Interviewer: What is the target?

Designer: It is uL13, a protein of the archaeal large ribosomal subunit. The site is largely helical, with neighbouring loops and strand residues.

Interviewer: The target sequence is: MTEKIIIDAEGGVMGRIAAFAAKQALFGKEVVIVNCEHAAITGSPRRIIEGYQQKRGRGGTAQRGPYFPKSPERVMKRTVRGMLSHTQFRGRAAFKRVICYDAVPAEYQASKKTSMKREIKTKSINLARLSREL

The starting binder, an antibody Fv, is: VH: EVQLVESGGGLVQPGGSLRLSCAASGYTFDDYYLNWVRQAPGKGLEWVGDIDPDIDVTNYNQNFKDRFTISRDKSKNTAYLQMNSLRAEDTAVYYCAREVTIYGPLIYFDYWGQGTLVTVSS VL: DIQMTQSPSSLSASVGDRVTITCRASESISYGGNNYFNWFQQKPGKAPKLLIYSVSSLQSGVPSRFSGSGSGTDFTLTISSLQPEDFATYYCHQLGDGQSAFGQGTKVEIK

Predicted structure:
């Protein structure tokens, strides 16, 4: 009844995957994103790491806002949330349709998966490495 | 220059089938969603569906779900609309339209083709 | 689905008149602080042309006499001084529920 799309995030660009997932979830589809740890963020690894470290308050300063996640699946899911309205029912419902995993869980090992892999010709960092630096 | 050129329209009998083409040029085909929109004579615009041409994922207006199929051929920079079980009410000009970038949340149609006419009549 | 209702369905006006077209959504169409709401112009026998995107942003090449405003459920297209070339049908458009939907159109006729 509900259409489900399983995305293999390996070698894909996180922003591209998150935008796709948000759009499909608004159409009422369930979106499962596996291998989030192997997704990439394009740009300077140093600048990306420093930017996320600032969001987390790694310097020991108390955070007044929500704790920013470090695990690859949570970083991906947080990016999807940023593309949806959490203050409206439709946005909250769409967000619940997106499920992210760091690797490939057993229940999806044999499933047909759609690759979003792209040749990345610029500097990039994958989410596994980003997570280790946070 | 971005161009979208529809083709394949014509006269078809009720119950028949027709495949429309949308040839795209002047941009990276894989980086933009492509939409089909139709307009019956004297009527307004009606969205038919879209396709992510990079990964071949489609969405449809529920009114067309089991009768219309959107596809693409990346090597030809072309999207297709396969229409089956055609009815008189499917008579319309069919447009293809480029949706802005697959990388962000801003969604609008910045370029349209000139359309191709489909007439469903006995 | 979100219904888009335009008002009026048609109007007649003279060159130089201020023209206002409204569009009402059955539900709010804001997502992530973005309004997925656009205006299109269509002249007879031609494809639609984007006028305004994201509520109020003018597309390149669109004269400054066109403006858009609104939020939530109520949106307005204004032509500050109607010109002969503005004779057309205007459509509002939204993508806030994941489906692209158009209003029924407003035909602007020049007296």
């Amino acid at each position: 009844m509900t259409e489900k799309i399983i995305i293999d995030a390996e070698g894909g660009v996180m922003g591209r995957i998150a935008a796709f997932a948000a759009k499909q979830a608004l159409f009422g589809k369930e979106v499962v994103i596996v291998n989030c740890e192997h997704a990439a963020i394009t740009g300077s690894p140093r600048r990306i790491i420093e930017g996320y470290q600032q969001k987390r308050g790694r310097g020991g300063t108390a955070q007044r806002g929500p704790y920013f996640p470090k695990s690859p699946e949570r970083v991906m899911k947080r990016t999807v949330r940023g593309m949806l309205s959490h203050t409206q029912f439709r946005g909250r419902a769409a967000f619940k349709r997106v499920i992210c995993y760091d690797a490939v869980p057993a229940e999806y090992q044999a499933s047909k998966k759609t690759s979003m892999k792209r040749e990345i010709k610029t500097k990039s960092i994958n989410l596994a490495r980003l997570s280790r630096e946070l | 220059e971005v161009q979208l050129v529809e083709s394949g329209g014509g006269l078809v009998q009720p119950g028949g089938s027709l495949r429309l083409s949308c040839a795209a040029s002047g941009y990276t085909f894989d980086d933009y969603y492509l939409n089909w929109v139709r307009q019956a004579p004297g009527k307004g615009l009606e969205w038919v569906g879209d396709i992510d041409p990079d990964i071949d994922v489609t969405n449809y207006n529920q009114n067309f779900k089991d009768r219309f199929t959107i596809s693409r051929d990346k090597s030809k920079n072309t999207a297709y609309l396969q229409m089956n079980s055609l009815r008189a009410e499917d008579t319309a000009v069919y447009y293809c339209a480029r949706e802005v970038t697959i990388y962000g949340p801003l969604i609008y149609f910045d370029y349209w083709g000139q359309g191709t006419l489909v007439t469903v009549s006995s | 689905d979100i219904q888009m209702t335009q008002s009026p369905s048609s109007l007649s006006a003279s060159v130089g008149d201020r023209v206002t077209i409204t569009c009402r959504a059955s539900e709010s169409i804001s997502y992530g602080g973005n309004n997925y709401f656009n205006w299109f112009q269509q002249k007879p026998g031609k494809a639609p042309k984007l006028l305004i995107y994201s509520v109020s942003s003018l597309q390149s090449g669109v004269p400054s006499r066109f403006s858009g405003s609104g939020s939530g459920t109520d949106f307005t297209l204004t032509i500050s001084s109607l010109q002969p070339e503005d004779f057309a049908t205007y459509y509002c458009h939204q993508l806030g529920d994941g489906q692209s939907a158009f209003g029924q159109g407003t035909k602007v006729e020049i007296k």

How do they meet?

Designer: H: and L: mark the binder's heavy and light chains, target residues have no prefix, and numbering is sequential along each chain. The heavy chain covers Phe20 and Phe27 and forms salt bridges with Arg16, Lys23 and Arg118, while the light chain reaches Leu26, Gln88 and Arg90. These structures and all effects on binding are computed, not measured.

Interviewer: Should H:Ile55 to Leu go into the affinity-maturation round?

Designer: It's optional; predicted binding seems unaffected. In CDR-H2, either isomer rests against Phe20, Thr114 and Met116, so this patch appears indifferent to where the side chain branches. The starting design remains the current lead.

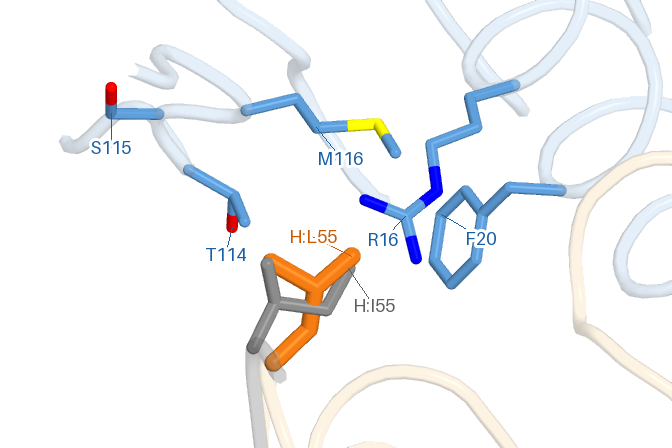
H:Ile55 to Leu, with the old side chain gray, the new one orange, and target residues including Phe20, Thr114 and Met116 blue. In every panel, a dashed line is a polar contact in that particular model; a bond that most other predictions lack is treated as absent in the text.

Interviewer: Does H:Ile102 to Asp hurt binding?

Designer: Yes, it is predicted to hurt, so isoleucine stays. This CDR-H3 residue lies against Arg16. Aspartate might seem a natural partner for arginine, but it only grazes Ala19, and the salt bridge from H:Asp54 to Arg16 disappears too.

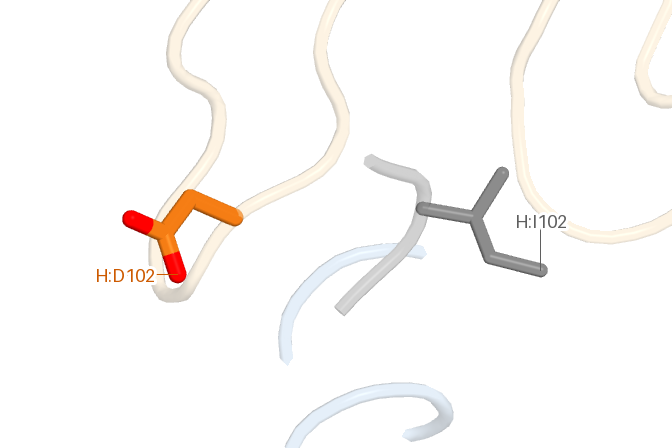
H:Ile102 to Asp, with the old binder laid onto the new pose and no target residue near enough to draw.

Interviewer: Does H:Val57 to Met favour binding or disfavour it?

Designer: Neither, the prediction suggests. Methionine keeps this CDR-H2 position's contact with Phe20 and adds Ile5 and Thr114. Elsewhere H:Ile107 settles against Lys23 and L:Ser30 against Gln88, while L:Asp97 leaves Arg90. The extra reach brings no net benefit, and valine stays.

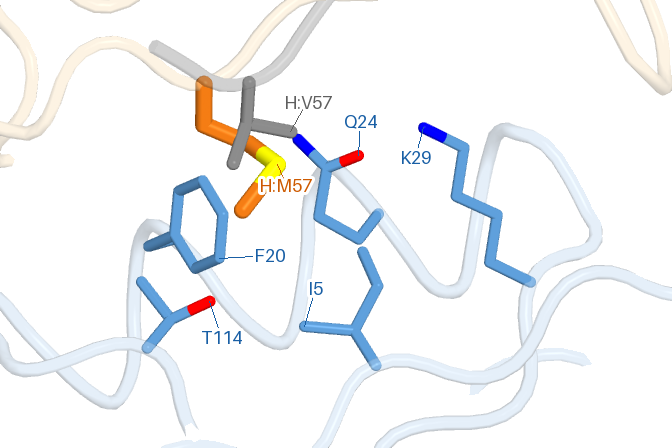
H:Val57 to Met beside Ile5, Phe20 and Thr114.

Interviewer: How does binding shift, if at all, with H:Asn59 to Val?

Designer: Predicted binding shifts sharply downward, so asparagine stays. From CDR-H2 it hydrogen-bonds to Gln24 and Lys29 and leans on Phe27. Valine's side chain cannot make those bonds, a likely cause, though the variant cannot be placed reliably on the target.

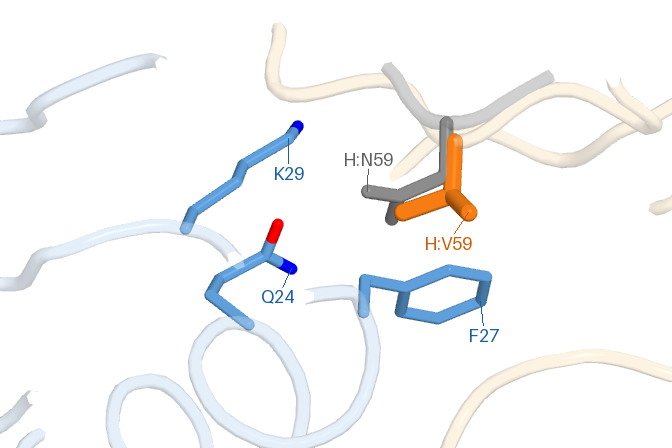
H:Asn59 to Val, laid onto the earlier design's pose, with Gln24, Phe27 and Lys29.

Interviewer: Should H:Tyr33 to Pro go into the maturation round?

Designer: Yes; it seems to boost predicted binding, and this variant becomes the current lead. The CDR-H1 tyrosine presses on Lys23, which proline hardly reaches, but H:Val57 now meets Ile5 and H:Pro105 meets Leu26. Removing the bulky ring may let the other loops settle closer.

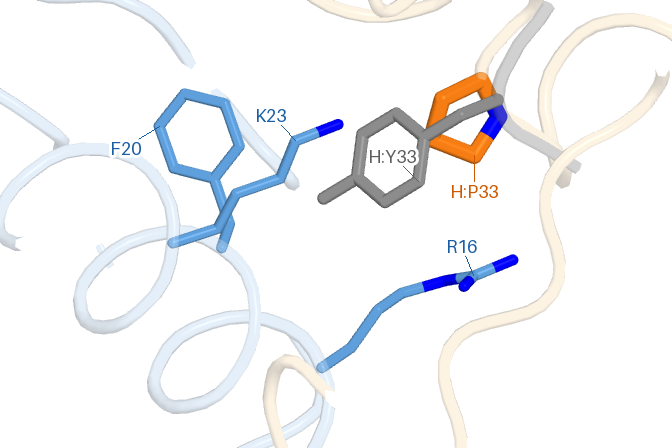
H:Tyr33 to Pro with Arg16, Phe20 and Lys23.

Interviewer: Does L:Tyr31 to Trp hurt binding?

Designer: No, modelled binding is essentially unchanged. The larger ring in CDR-L1 keeps Leu26 and adds Leu84, while H:Pro105 loses its hold on Leu26. Gain and loss may cancel, and tyrosine is retained.

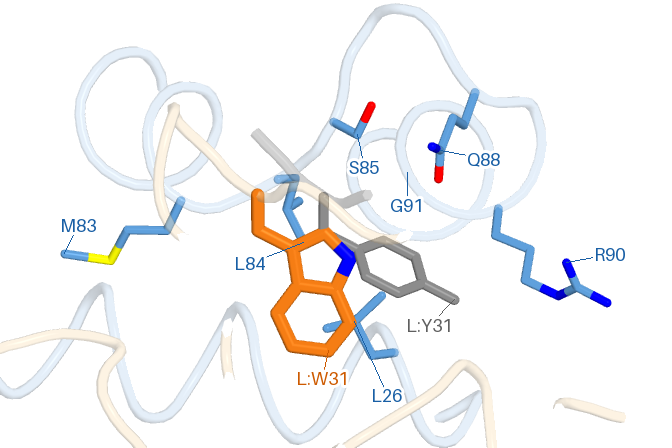
L:Tyr31 to Trp near Leu26, Leu84 and Arg90.

Interviewer: Does H:Asp52 to Pro favour binding or disfavour it?

Designer: It strongly disfavours it in the prediction, and is dropped. In the current lead this aspartate sits against Phe20, and so does proline, so the contacts don't explain the result. Proline's constrained backbone may suit this part of CDR-H2 poorly.

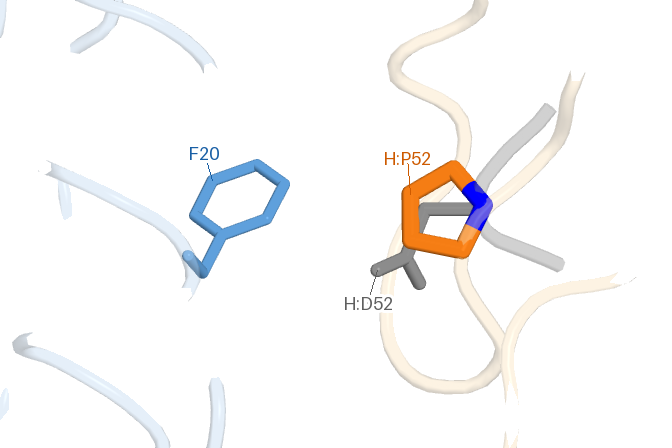
H:Asp52 to Pro beside Phe20.

Interviewer: Can you tell me how binding shifts with H:Ile107 to Tyr?

Designer: It isn't expected to shift, so isoleucine stays. Both residues merely brush Lys23 from CDR-H3. The backbone of L:Gly32 gains a hydrogen bond to Ser85, and L:Tyr36 replaces H:Pro105 against Leu26, apparently an even trade.

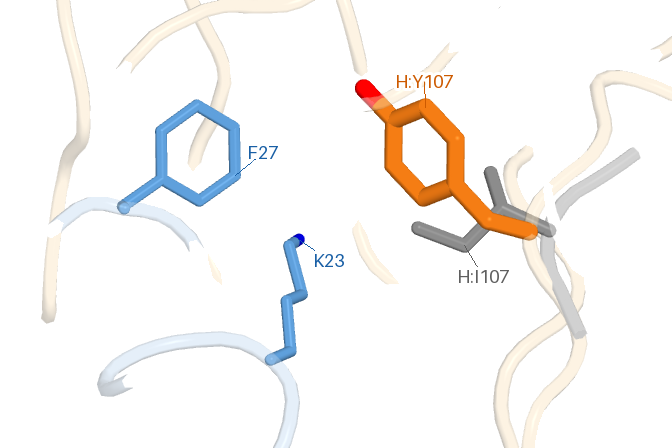
H:Ile107 to Tyr with Lys23 and Phe27.

Interviewer: Should H:Gly104 to Asn, H:Pro105 to Val and L:Asp97 to Lys go forward together?

Designer: No; they seem to undermine predicted binding. In CDR-H3, proline nestles among Ala22, Lys23, Leu26 and Met83, whereas valine keeps only Met83. Glycine skims Ala19 and Met83, and asparagine finds no stable partner. In CDR-L3, lysine gives up aspartate's salt bridge to Arg90 and scarcely reaches Leu26. Lost packing and reversed charge are both plausible causes, but they can't be separated here.

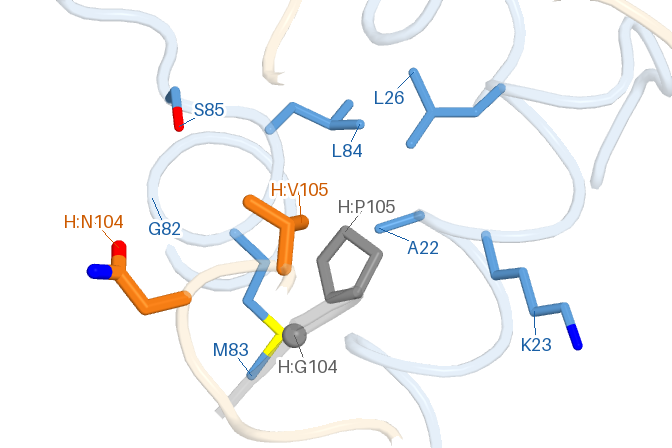
H:Pro105 to Val and H:Gly104 to Asn with Ala22, Lys23, Leu26 and Met83.

Interviewer: Does H:Pro33 to Arg hurt binding?

Designer: Yes, it is predicted to hurt badly, so proline stays. Proline only grazes Lys23, and with arginine no trustworthy arrangement of the complex emerges. A long, positive side chain could crowd and repel that lysine, and crowding would also fit proline's advantage over tyrosine.

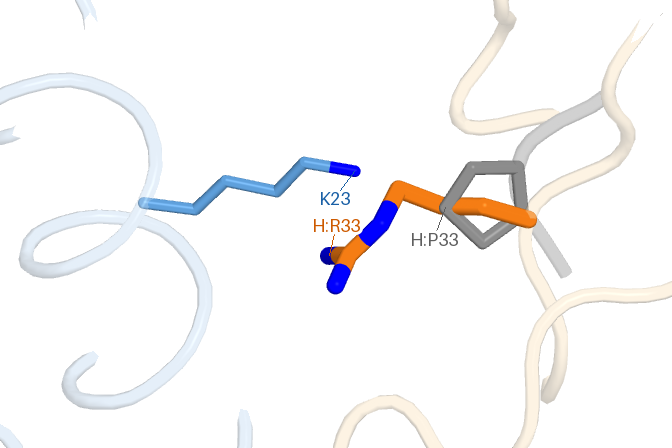
H:Pro33 to Arg with Lys23.

Interviewer: Does H:Tyr103 to Arg favour binding or disfavour it?

Designer: It favours it in the prediction, and joins H:Pro33 in the current lead. By this stage the CDR-H3 tyrosine has only a glancing contact with Met83. Arginine hydrogen-bonds to the backbone of Gly82, and the L:Ser28 backbone gains a bond to Gln88. Arginine's length and hydrogen-bond donors probably suit an available backbone carbonyl, even on so basic a target.

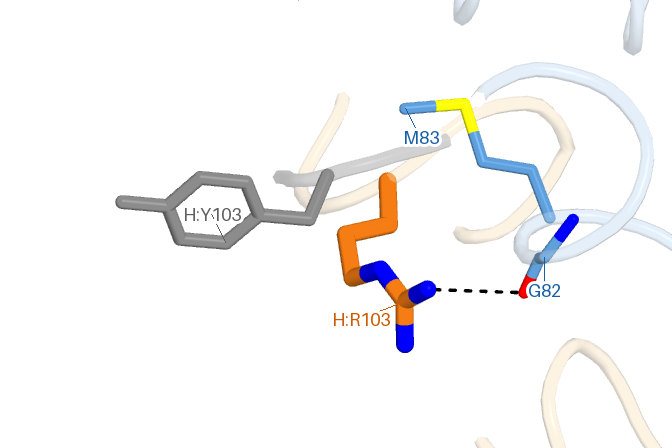
H:Tyr103 to Arg beside Gly82 and Met83.

Interviewer: How does binding shift, if at all, with H:Val57 to Gln, L:Ser28 to Tyr and L:Gly98 to Phe?

Designer: Computed binding shifts downward, and none is kept. Glutamine hydrogen-bonds to Glu3 and retains Ile5, Phe20 and Gln24, but loses valine's contact with Lys29. The CDR-L1 tyrosine keeps the backbone bond to Gln88 and also lies against that residue. Phenylalanine in CDR-L3 covers Phe27 and Gly28, where glycine just skims Leu26 and Phe27. With further contacts gained elsewhere, the interface offers no clear explanation.

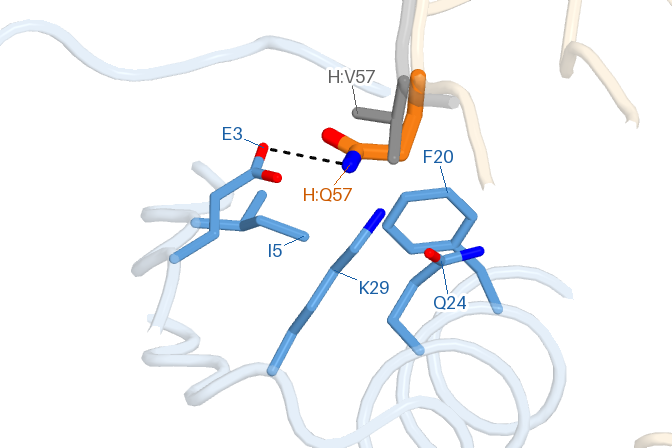
H:Val57 to Gln among Glu3, Ile5, Phe20, Gln24 and Lys29.

Interviewer: Should H:Pro105 to Ser, L:Ser30 to Thr and L:Asp97 to Ser go into the maturation round?

Designer: No; together they are predicted to weaken binding. H:Ser105 gives up proline's packing against Leu26 and only brushes Met83. L:Thr30, like the serine it replaces, hardly engages Gln88. L:Ser97 turns a faint contact with Arg90 into a hydrogen bond, but H:Val57 loses Ile5 and L:Ser28 loses its bond to Gln88. The losses seem to outweigh that gain.

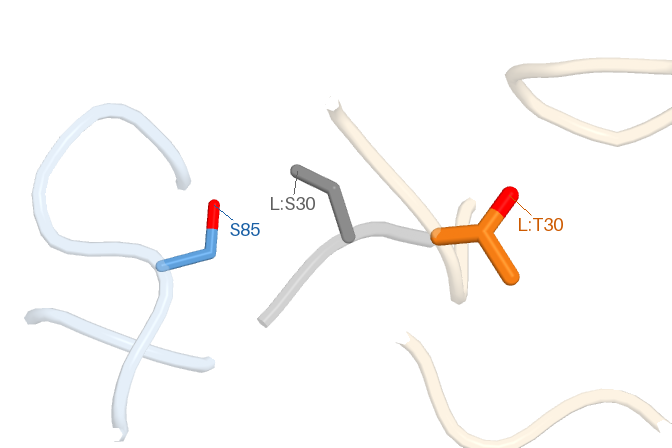
L:Ser30 to Thr near Ser85.

Interviewer: Does combining H:Asp30 to Tyr, H:Asp31 to Asn and H:Ile55 to Met hurt binding?

Designer: No, it is predicted to help, and all three substitutions enter the current lead. CDR-H1 gives up the backbone hydrogen bond from H:Asp30 and the salt bridge from H:Asp31, both to Arg118, leaving only marginal contacts. Methionine covers Phe20, Thr114 and Met116 just as isoleucine does. Its flexibility might improve the fit, but the contacts don't account for the gain, and no single substitution can take the credit.

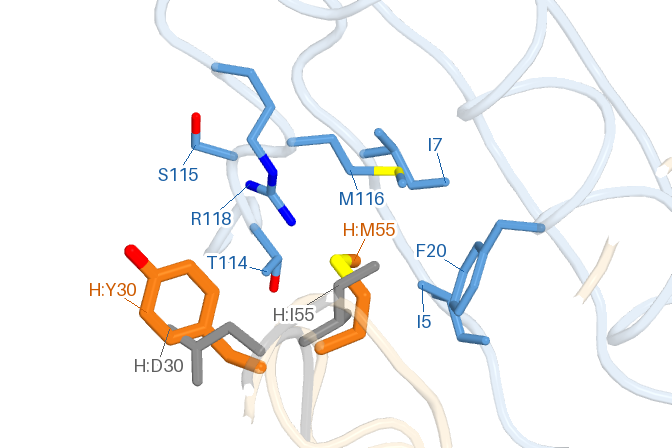
H:Ile55 to Met and H:Asp30 to Tyr with Phe20, Thr114, Met116 and Arg118.

Interviewer: Does H:Val57 to Tyr favour binding or disfavour it?

Designer: It is predicted to disfavour it heavily, so valine stays. Tyrosine keeps Ile5, Phe20 and Gln24 and hydrogen-bonds to Glu3 and Lys29. However, the backbone bonds from H:Thr58 to Lys29 and L:Ser28 to Gln88 vanish, as does packing between H:Arg103 and Met83. Since flexible methionine is tolerated here in an earlier variant, the rigid ring may be displacing the binder.

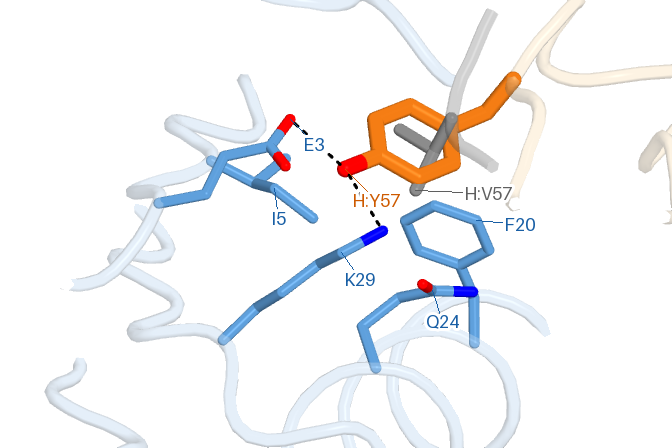
H:Val57 to Tyr among Glu3, Ile5, Phe20, Gln24 and Lys29.

Interviewer: Which design comes out best overall?

Designer: The one carrying H:Asp30 to Tyr, H:Asp31 to Asn, H:Tyr33 to Pro, H:Ile55 to Met and H:Tyr103 to Arg. Its predicted binding is far better than the starting design's, and its interface is modelled with confidence.

Its sequence is: VH: EVQLVESGGGLVQPGGSLRLSCAASGYTFYNYPLNWVRQAPGKGLEWVGDIDPDMDVTNYNQNFKDRFTISRDKSKNTAYLQMNSLRAEDTAVYYCAREVTIRGPLIYFDYWGQGTLVTVSS VL: DIQMTQSPSSLSASVGDRVTITCRASESISYGGNNYFNWFQQKPGKAPKLLIYSVSSLQSGVPSRFSGSGSGTDFTLTISSLQPEDFATYYCHQLGDGQSAFGQGTKVEIK

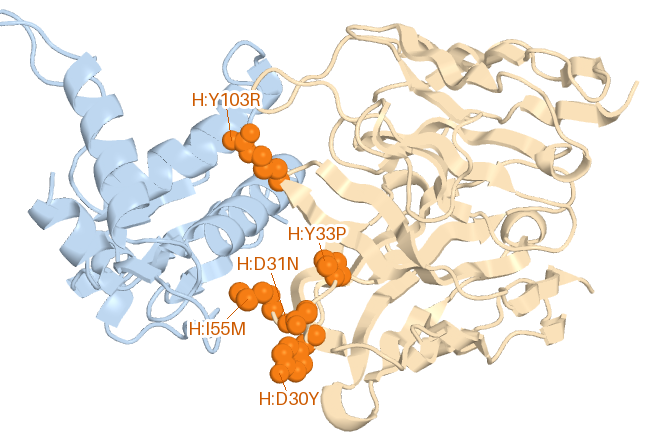
The whole final complex, with the target pale blue, the binder pale orange and the side chains that differ from the start as orange spheres.

Interviewer: What does this target want from a binder?

Designer: The predictions favour an interface built around CDR-H2. That means a hydrophobic side chain at H:55 against Phe20, Thr114 and Met116, a compact or flexible nonpolar one at H:57, and asparagine at H:59 to bond with Gln24 and Lys29. Around Leu26 and Phe27 they favour nonpolar and aromatic cover, supplied by H:Pro105, H:Trp47, L:Tyr31 and L:Leu95.

Acidic residues meet the target's positive charges: H:Asp50 and H:Glu99 pair with Lys23, H:Asp54 with Arg118, and L:Glu27 with Arg90, though no variant changes those binder residues. Proline is preferred at H:33, and arginine at H:103 beside Gly82 and Met83.

The predictions argue against arginine at H:33, proline at H:52, tyrosine at H:57, valine at H:59 and aspartate at H:102. Replacing H:Pro105 also looks risky, although that evidence comes only from combined substitutions. Be wary of a new hydrogen bond that comes at the cost of established packing and backbone bonds.